Designing a minibinder against Killer protein

The target is Killer protein: MAIVSFKHKGLKLFYTTGSTKAIRPDHVKKLRVILTALTSATTPDMLRAPAFKMHPLKGELTGYYSIWVNGNWRVTFRFIGTDVELVDYQDYH

The starting minibinder is: DDDEDEDDDEEFERLMKKLEKLFEEMREIARAGGGGEQPKKLRKKYEKVMKKFQKVLWKLNRLLERKDRREERRERRRRRRRRRRKKHNQ

Folding the sequences together gives this model.
């Protein structure tokens, strides 16, 4: 159980150092919660907290999940075994 | 109303520390499984700690939802005050 990779460099920097350079200030607390949960998760069921509004993605992103941050912002990721990979943080307008 | 924000910020940090402690406990149990202790006992202990972890995660999410609702109410009040000032100045 670990996050093994990120697609978003600023989120990786936040995760590894705490730097909020590329993080919206109003997302910092929610991202701390999300990243702690992703680090600990071994199955999707561990992430089904209502405030996450977690759901699987379709199409090109089949196999990925989406967690709601705020507004149109999402964290997306995929499981690889009991680990989490390719964690991204985007405005989905 | 700043008192509610300060109380929530203190509670957030308390719950985050608890969440991090429970995660470290789960890691320690997983590490101990390589040391020859009964796997069945370790698995049950791990699951109990994981359930506590999920409860704390739930509380953190509810706390953040309450903060978002308060900020939304404040923004509505700010918009109403701005409109009332414009009407008064006409």
């Amino acid at each position: 159980m670990a996050i093994v990779s990120f697609k978003h460099k600023g989120l990786k920097l936040f995760y590894t150092t705490g730097s909020t350079k590329a993080i919206r200030p109003d997302h910092v607390k929610k991202l701390r919660v999300i990243l702690t949960a992703l680090t600990s998760a071994t199955t999707p069921d561990m992430l089904r907290a209502p405030a996450f509004k977690m759901h699987p993605l379709k199409g090109e992103l089949t196999g990925y999940y989406s967690i709601w941050v705020n507004g149109n912002w999402r964290v997306t990721f995929r499981f690889i075994g009991t680990d989490v990979e390719l964690v991204d943080y985007q405005d989905y307008h | 109303d700043d008192d509610e924000d300060e109380d929530d910020d203190e509670e957030f940090e308390r719950l985050m520390k608890k969440l991090e402690k429970l995660f470290e406990e789960m890691r320690e149990i997983a590490r101990a499984g390589g040391g020859g202790e009964q796997p069945k006992k370790l698995r049950k202990k791990y699951e109990k700690v994981m359930k506590k972890f999920q409860k704390v995660l739930w509380k953190l999410n509810r706390l953040l939802e309450r903060k978002d609702r308060r900020e939304e109410r404040r923004e509505r009040r700010r918009r109403r005050r701005r409109r009332r000032r414009k009407k008064h100045n006409q």

All structures and binding outcomes here are computational predictions, and none has been measured.

The first candidate changes binder Glu20 to Lys in helix 1 and Gln54 to Met in helix 2. Glu20 has no steady partner, while Gln54 grazes target Asp45 and Met46. This mutant should bind the target more avidly than the starting design, and it becomes the running best. Met54 packs against target Met46, whereas Lys20 sits near the like charge of target Arg32. The hydrophobic contact is the likelier benefit, but neither substitution is tested alone.

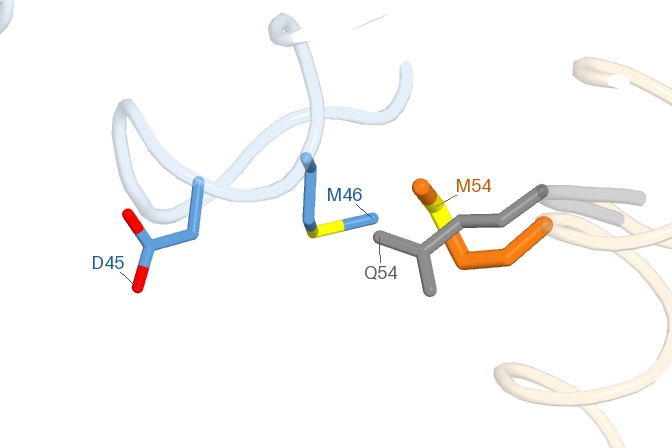
Gln54 to Met beside target Asp45 and Met46, with the old side chain gray, the new one orange and target residues blue. These views use one predicted model apiece and draw its polar contacts as dashes; a bond that most other predictions lack is treated as absent in the text.

The next candidate changes binder Phe12 to Glu and Glu65 to Leu. Phe12, in helix 1, rests on target Lys29 and Val33; Glu65, in helix 2, brushes target Pro50 and Ala51. The variant is predicted to lose much of its affinity and is dropped. It cannot be placed confidently on the target, so its contacts are unknown. Putting a charge against nonpolar valine may be costly, though Leu65 could also contribute.

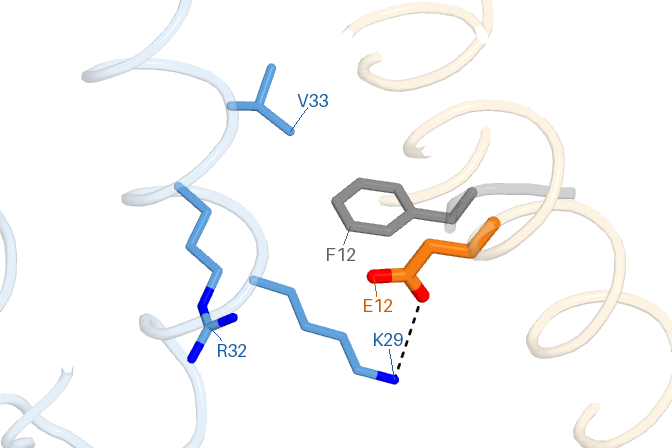
Phe12 to Glu, with target Lys29, Arg32 and Val33.

Now binder Phe23 goes to Gln and Leu57 to Asn. Phe23, in helix 1, covers target Met1, Thr39 and Ser40; Leu57, in helix 2, meets target Ala37. The variant shows essentially unchanged predicted binding and is not kept. Gln23 hydrogen-bonds to target Thr39 and Ser40, Asn57 makes only glancing contacts, and binder Phe53 gains packing on target Thr36 and Ala37. The new interactions may offset the lost hydrophobic contact.

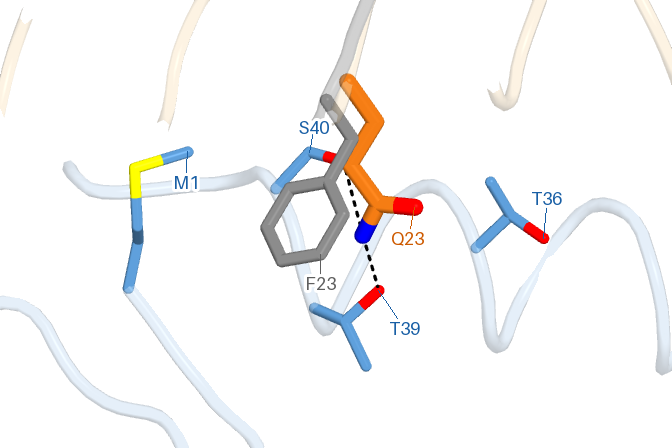
Phe23 to Gln, with target Met1, Thr36, Thr39 and Ser40.

Binder Met16 to Trp comes paired with Trp58 to Ile. Met16, in helix 1, lies against target Arg32 and Val33, and Trp58, in helix 2, against target Ala49 and Pro50. Here is the call: predicted binding is sharply down, and the running best stays. Trp16 touches target Arg32 and Thr36 but not Val33, and Ile58 has no lasting contact. Excess bulk at one site and lost ring packing at the other could both matter.

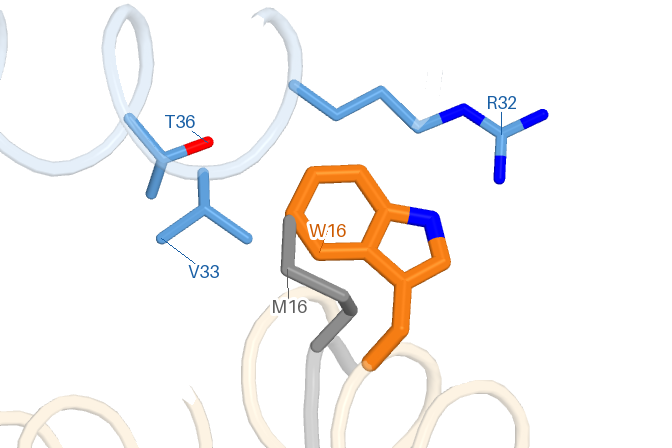
Met16 to Trp, with target Arg32, Val33 and Thr36.

In binder helix 1, Glu13 goes to Gln and Met26 to Glu. Glu13 forms a salt bridge with target Arg32, and Met26 touches target Met1. This mutant should bind less avidly than the running best and is set aside. Gln13 loses the bridge, while Glu26 hydrogen-bonds to target Thr42 and contacts target Met46 as the binder shifts. The new bond plausibly fails to repay the lost charge pair and rearranged packing.

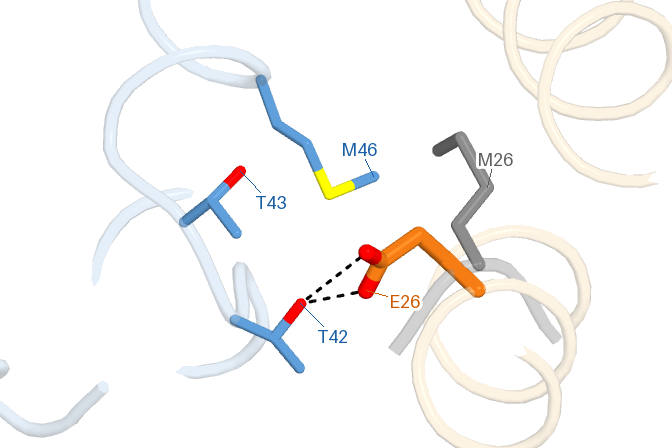
Met26 to Glu near target Thr42, Thr43 and Met46, with the old binder laid onto the new pose.

The next substitutions are binder Met26 to Leu and, in helix 2, Met50 to Leu. These methionines touch target Met1 and Met46, respectively. The variant is expected to lose affinity, so both methionines stay. The leucines keep the same partners, while binder Tyr46 gains target Met1 and binder Trp58 loses target Pro50. Branched leucine may adapt less well than flexible methionine at one or both sites.

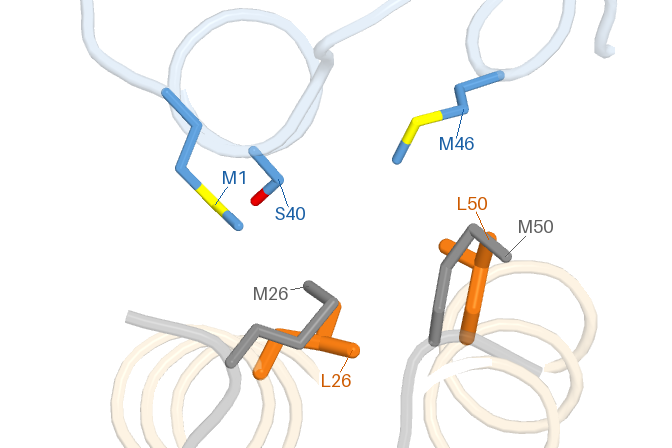
Met26 to Leu and Met50 to Leu, with target Met1, Ser40 and Met46.

Binder Met26 to Pro alters only the residue resting on target Met1. The variant shows poorer computed binding and is discarded. Pro26 has no steady partner, and binder Phe23 and Leu57 also lose packing. Proline lacks the backbone amide hydrogen that a helix uses, so local distortion may add to the cost of removing methionine.

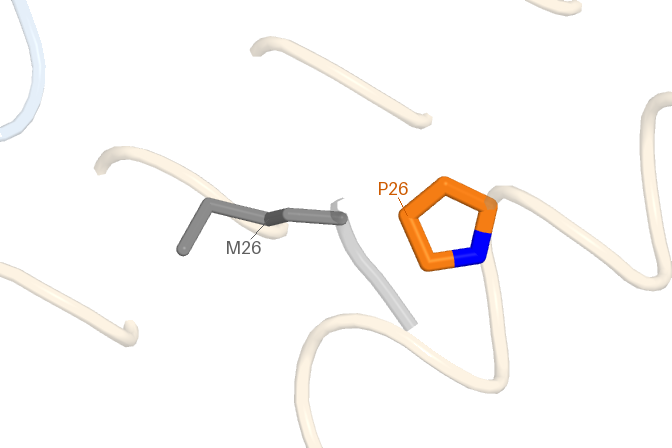
Met26 to Pro, with the old binder laid onto the new pose.

In helix 2, binder Leu64 sits against target Lys30 and Val33. Here is the call for Leu64 to Met: predicted binding is down, and leucine stays. Met64 touches the same residues, so the contacts do not explain the loss.

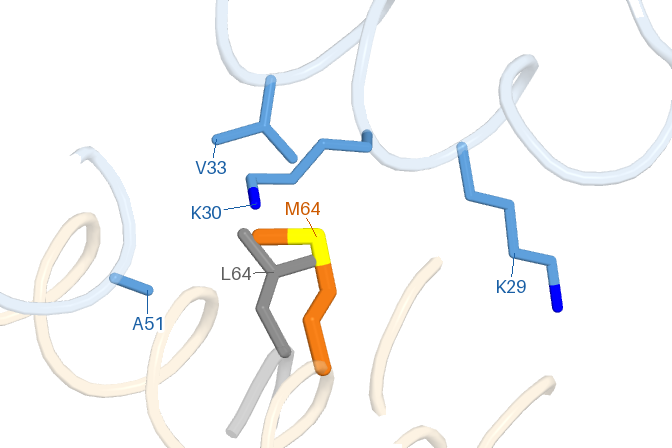
Leu64 to Met, with target Lys29, Lys30, Val33 and Ala51.

Binder Met54 to Phe puts an aromatic ring where a flexible chain meets target Met46. The mutant should bind less avidly than the running best, which stands. Phe54 still packs against target Met46, leaving no obvious cause, although a rigid ring may fit it less closely.

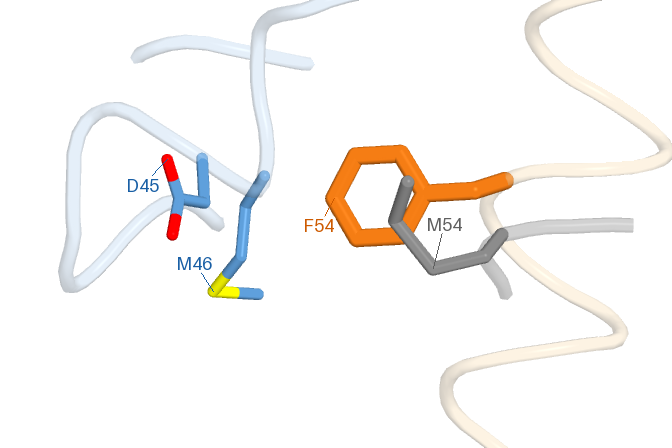
Met54 to Phe, with target Asp45 and Met46.

Binder Leu60 to Pro replaces a helix 2 residue that leans on target Val33. The variant is predicted to lose a great deal of affinity and is rejected. Pro60 makes no stable contact, the binder shifts, and its Leu19 and Trp58 lose target Thr36 and Pro50, respectively. Proline probably disturbs the helix, with effects across the interface.

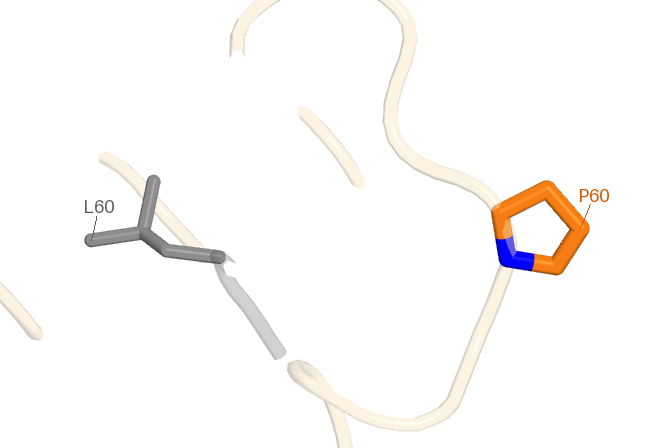
Leu60 to Pro, with the old binder laid onto the new pose.

Another candidate combines binder Phe12 to Met with Phe23 to Tyr. Phe12 contacts target Lys29 and Val33, and Phe23 contacts target Met1, Thr39 and Ser40. The variant shows about the same modelled binding and is not adopted. Met12 only skims its partners, while Tyr23 keeps the ring's packing and hydrogen-bonds to the backbone of target Met1. A small loss and gain may cancel, or both substitutions may be nearly neutral.

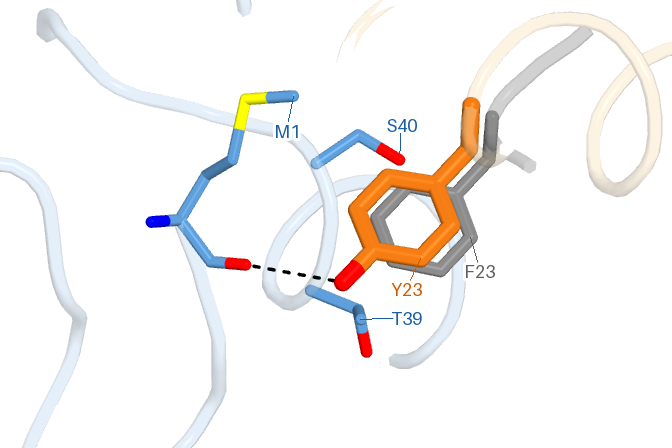
Phe23 to Tyr, with target Met1, Thr39 and Ser40.

Binder Phe23 to Tyr returns with Tyr46 to Glu. Phe23 has the same partners as before, and Tyr46, in helix 2, lightly touches target Met1 and Thr42. Here is the call: predicted binding is roughly flat, and the running best stays. Tyr23 preserves the packing, this time without the hydrogen bond, and Glu46 has no steady contact. Neither the added hydroxyl nor the ring at position 46 seems important here.

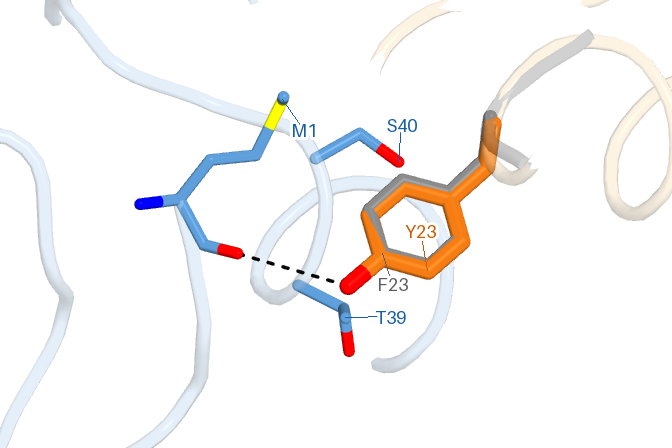
Phe23 to Tyr beside target Met1, Thr39 and Ser40.

Next, binder Glu13 goes to Leu and Met26 to Tyr, replacing the salt-bridge partner of target Arg32 and a contact with target Met1. The mutant should bind far less avidly than the running best and is dropped. Leu13 has no lasting contact, Tyr26 lies on target Thr42, Thr43 and Met46, and binder Phe23 and Leu57 lose some packing. Both candidates lacking Glu13 fare worse, suggesting that the bridge matters, but both also alter Met26.

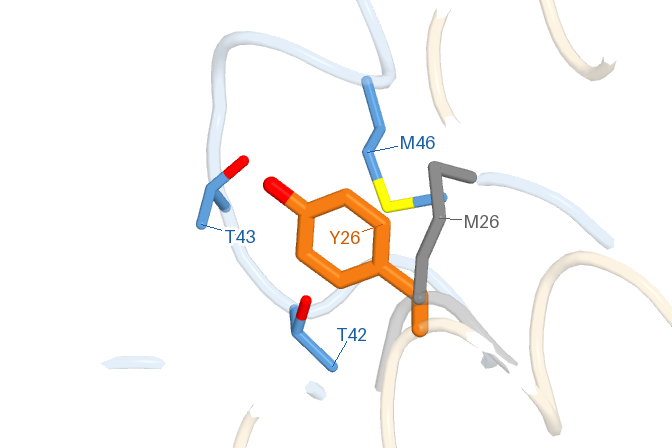
Met26 to Tyr near target Thr42, Thr43 and Met46, with the old binder laid onto the new pose.

Binder Met16 to Thr shortens the side chain spanning target Arg32 and Val33. The variant is expected to lose affinity heavily, so methionine remains. Thr16 touches only target Arg32. Like Trp16 earlier, it misses target Val33, which suggests that reaching this nonpolar spot takes a long, flexible chain.

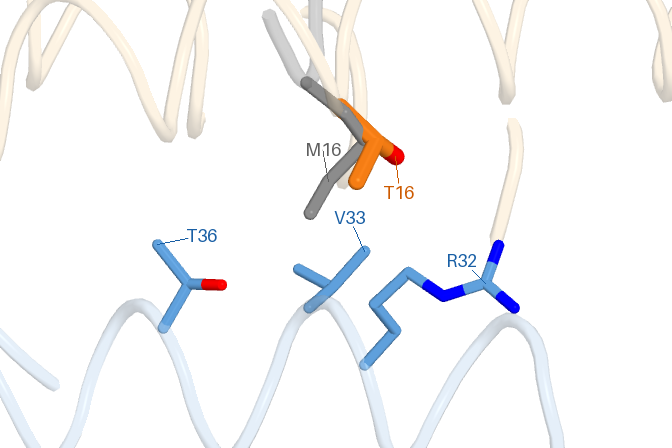
Met16 to Thr, with target Arg32, Val33 and Thr36.

Binder Phe23 to Val removes the ring lying over target Met1, Thr39 and Ser40. The variant shows better predicted binding and becomes the running best. Val23 nestles against target Thr36, Thr39 and Ser40. Target Met1 now makes a backbone hydrogen bond with binder Arg27 and packs with binder Tyr46. Rings are tolerated here, but a compact side chain may let its neighbours settle more favorably.

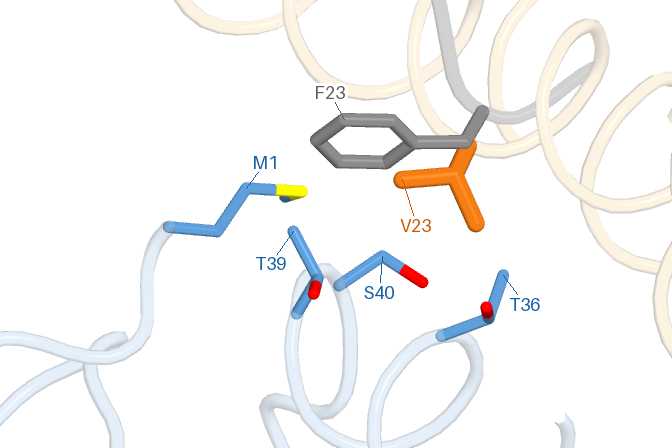
Phe23 to Val, with target Met1, Thr36, Thr39 and Ser40.

One helical turn away, binder Leu19 rests on target Thr36. Here is the call for Leu19 to Val: predicted binding is steeply down, and leucine is retained. Val19 still touches target Thr36, but binder Val23 loses target Thr36 and Thr39, and binder Phe53 loses target Met46. Despite some gains along helix 2, the shorter chain seems to undermine the surrounding packing.

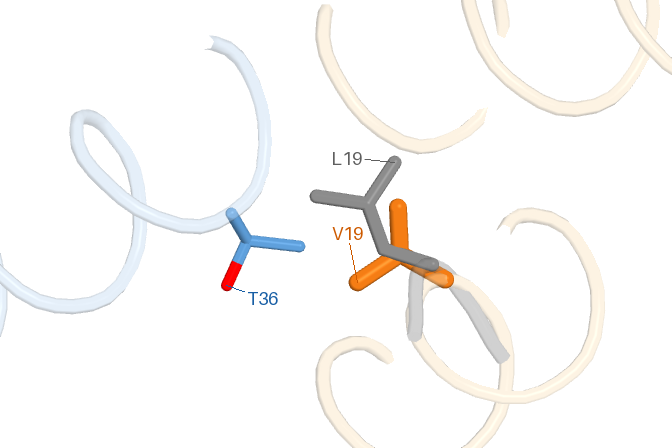
Leu19 to Val, with target Thr36.

In binder helix 2, Asn61 goes to Asp and Glu75 to His. Asn61 touches target Ala49 and Ala51 and hydrogen-bonds to the latter's backbone; Glu75 has no steady partner. The mutant should bind more avidly than the running best and replaces it. Asp61 keeps those interactions and His75 makes no lasting contact, while binder Leu57 regains target Ala37 and binder Leu64 loses target Val33. A carboxylate may accept the hydrogen bond more strongly, but the contacts do not settle which substitution helps.

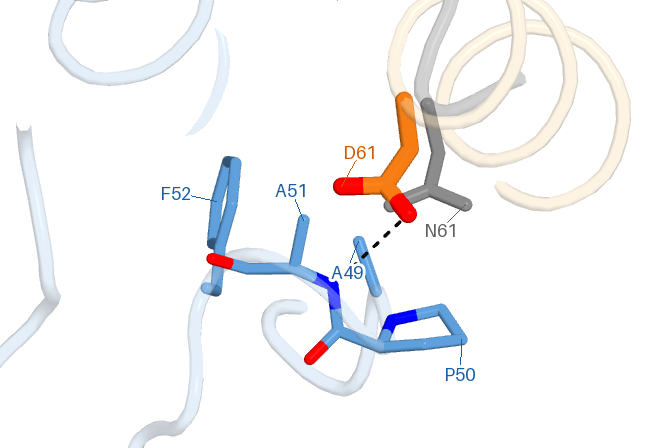
Asn61 to Asp, with target Ala49, Pro50, Ala51 and Phe52.

This candidate is the overall best, carrying Glu20 to Lys, Phe23 to Val, Gln54 to Met, Asn61 to Asp and Glu75 to His. It is predicted to bind far better than the start, with a confidently modelled interface.

Its sequence is: DDDEDEDDDEEFERLMKKLKKLVEEMREIARAGGGGEQPKKLRKKYEKVMKKFMKVLWKLDRLLERKDRREERRHRRRRRRRRRRKKHNQ

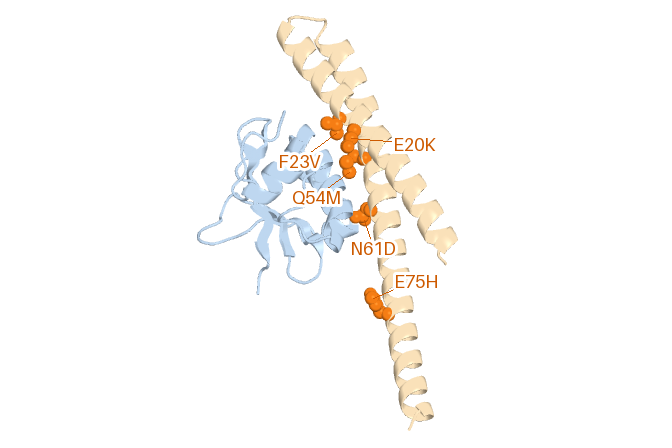
The final complex, with the target pale blue, the binder pale orange and side chains that differ from the start as orange spheres.

The predictions favor a largely hydrophobic face spread over two binder helices. On helix 1, Phe12, flexible Met16, Leu19 and compact Val23 cover the target helix from Lys29 to Ser40. Acidic binder Asp9 and Glu13 pair with target Lys29 and Arg32, and binder Arg27 hydrogen-bonds to the backbone of target Met1. Methionines at binder positions 26, 50 and 54 join Phe53 around target Met46. Binder Leu57, Trp58 and the hydrogen-bond acceptor Asp61 engage the target from Ala49 to Phe52, while binder Leu60 and Leu64 meet target Val33 and Lys30.

The predictions disfavor proline in these helices, shorter side chains at binder positions 16 and 19, phenylalanine at 54 and methionine at 64. Less certainly, because the evidence comes from paired substitutions, they also argue against a negative charge at 12 and against giving up Glu13 or Trp58.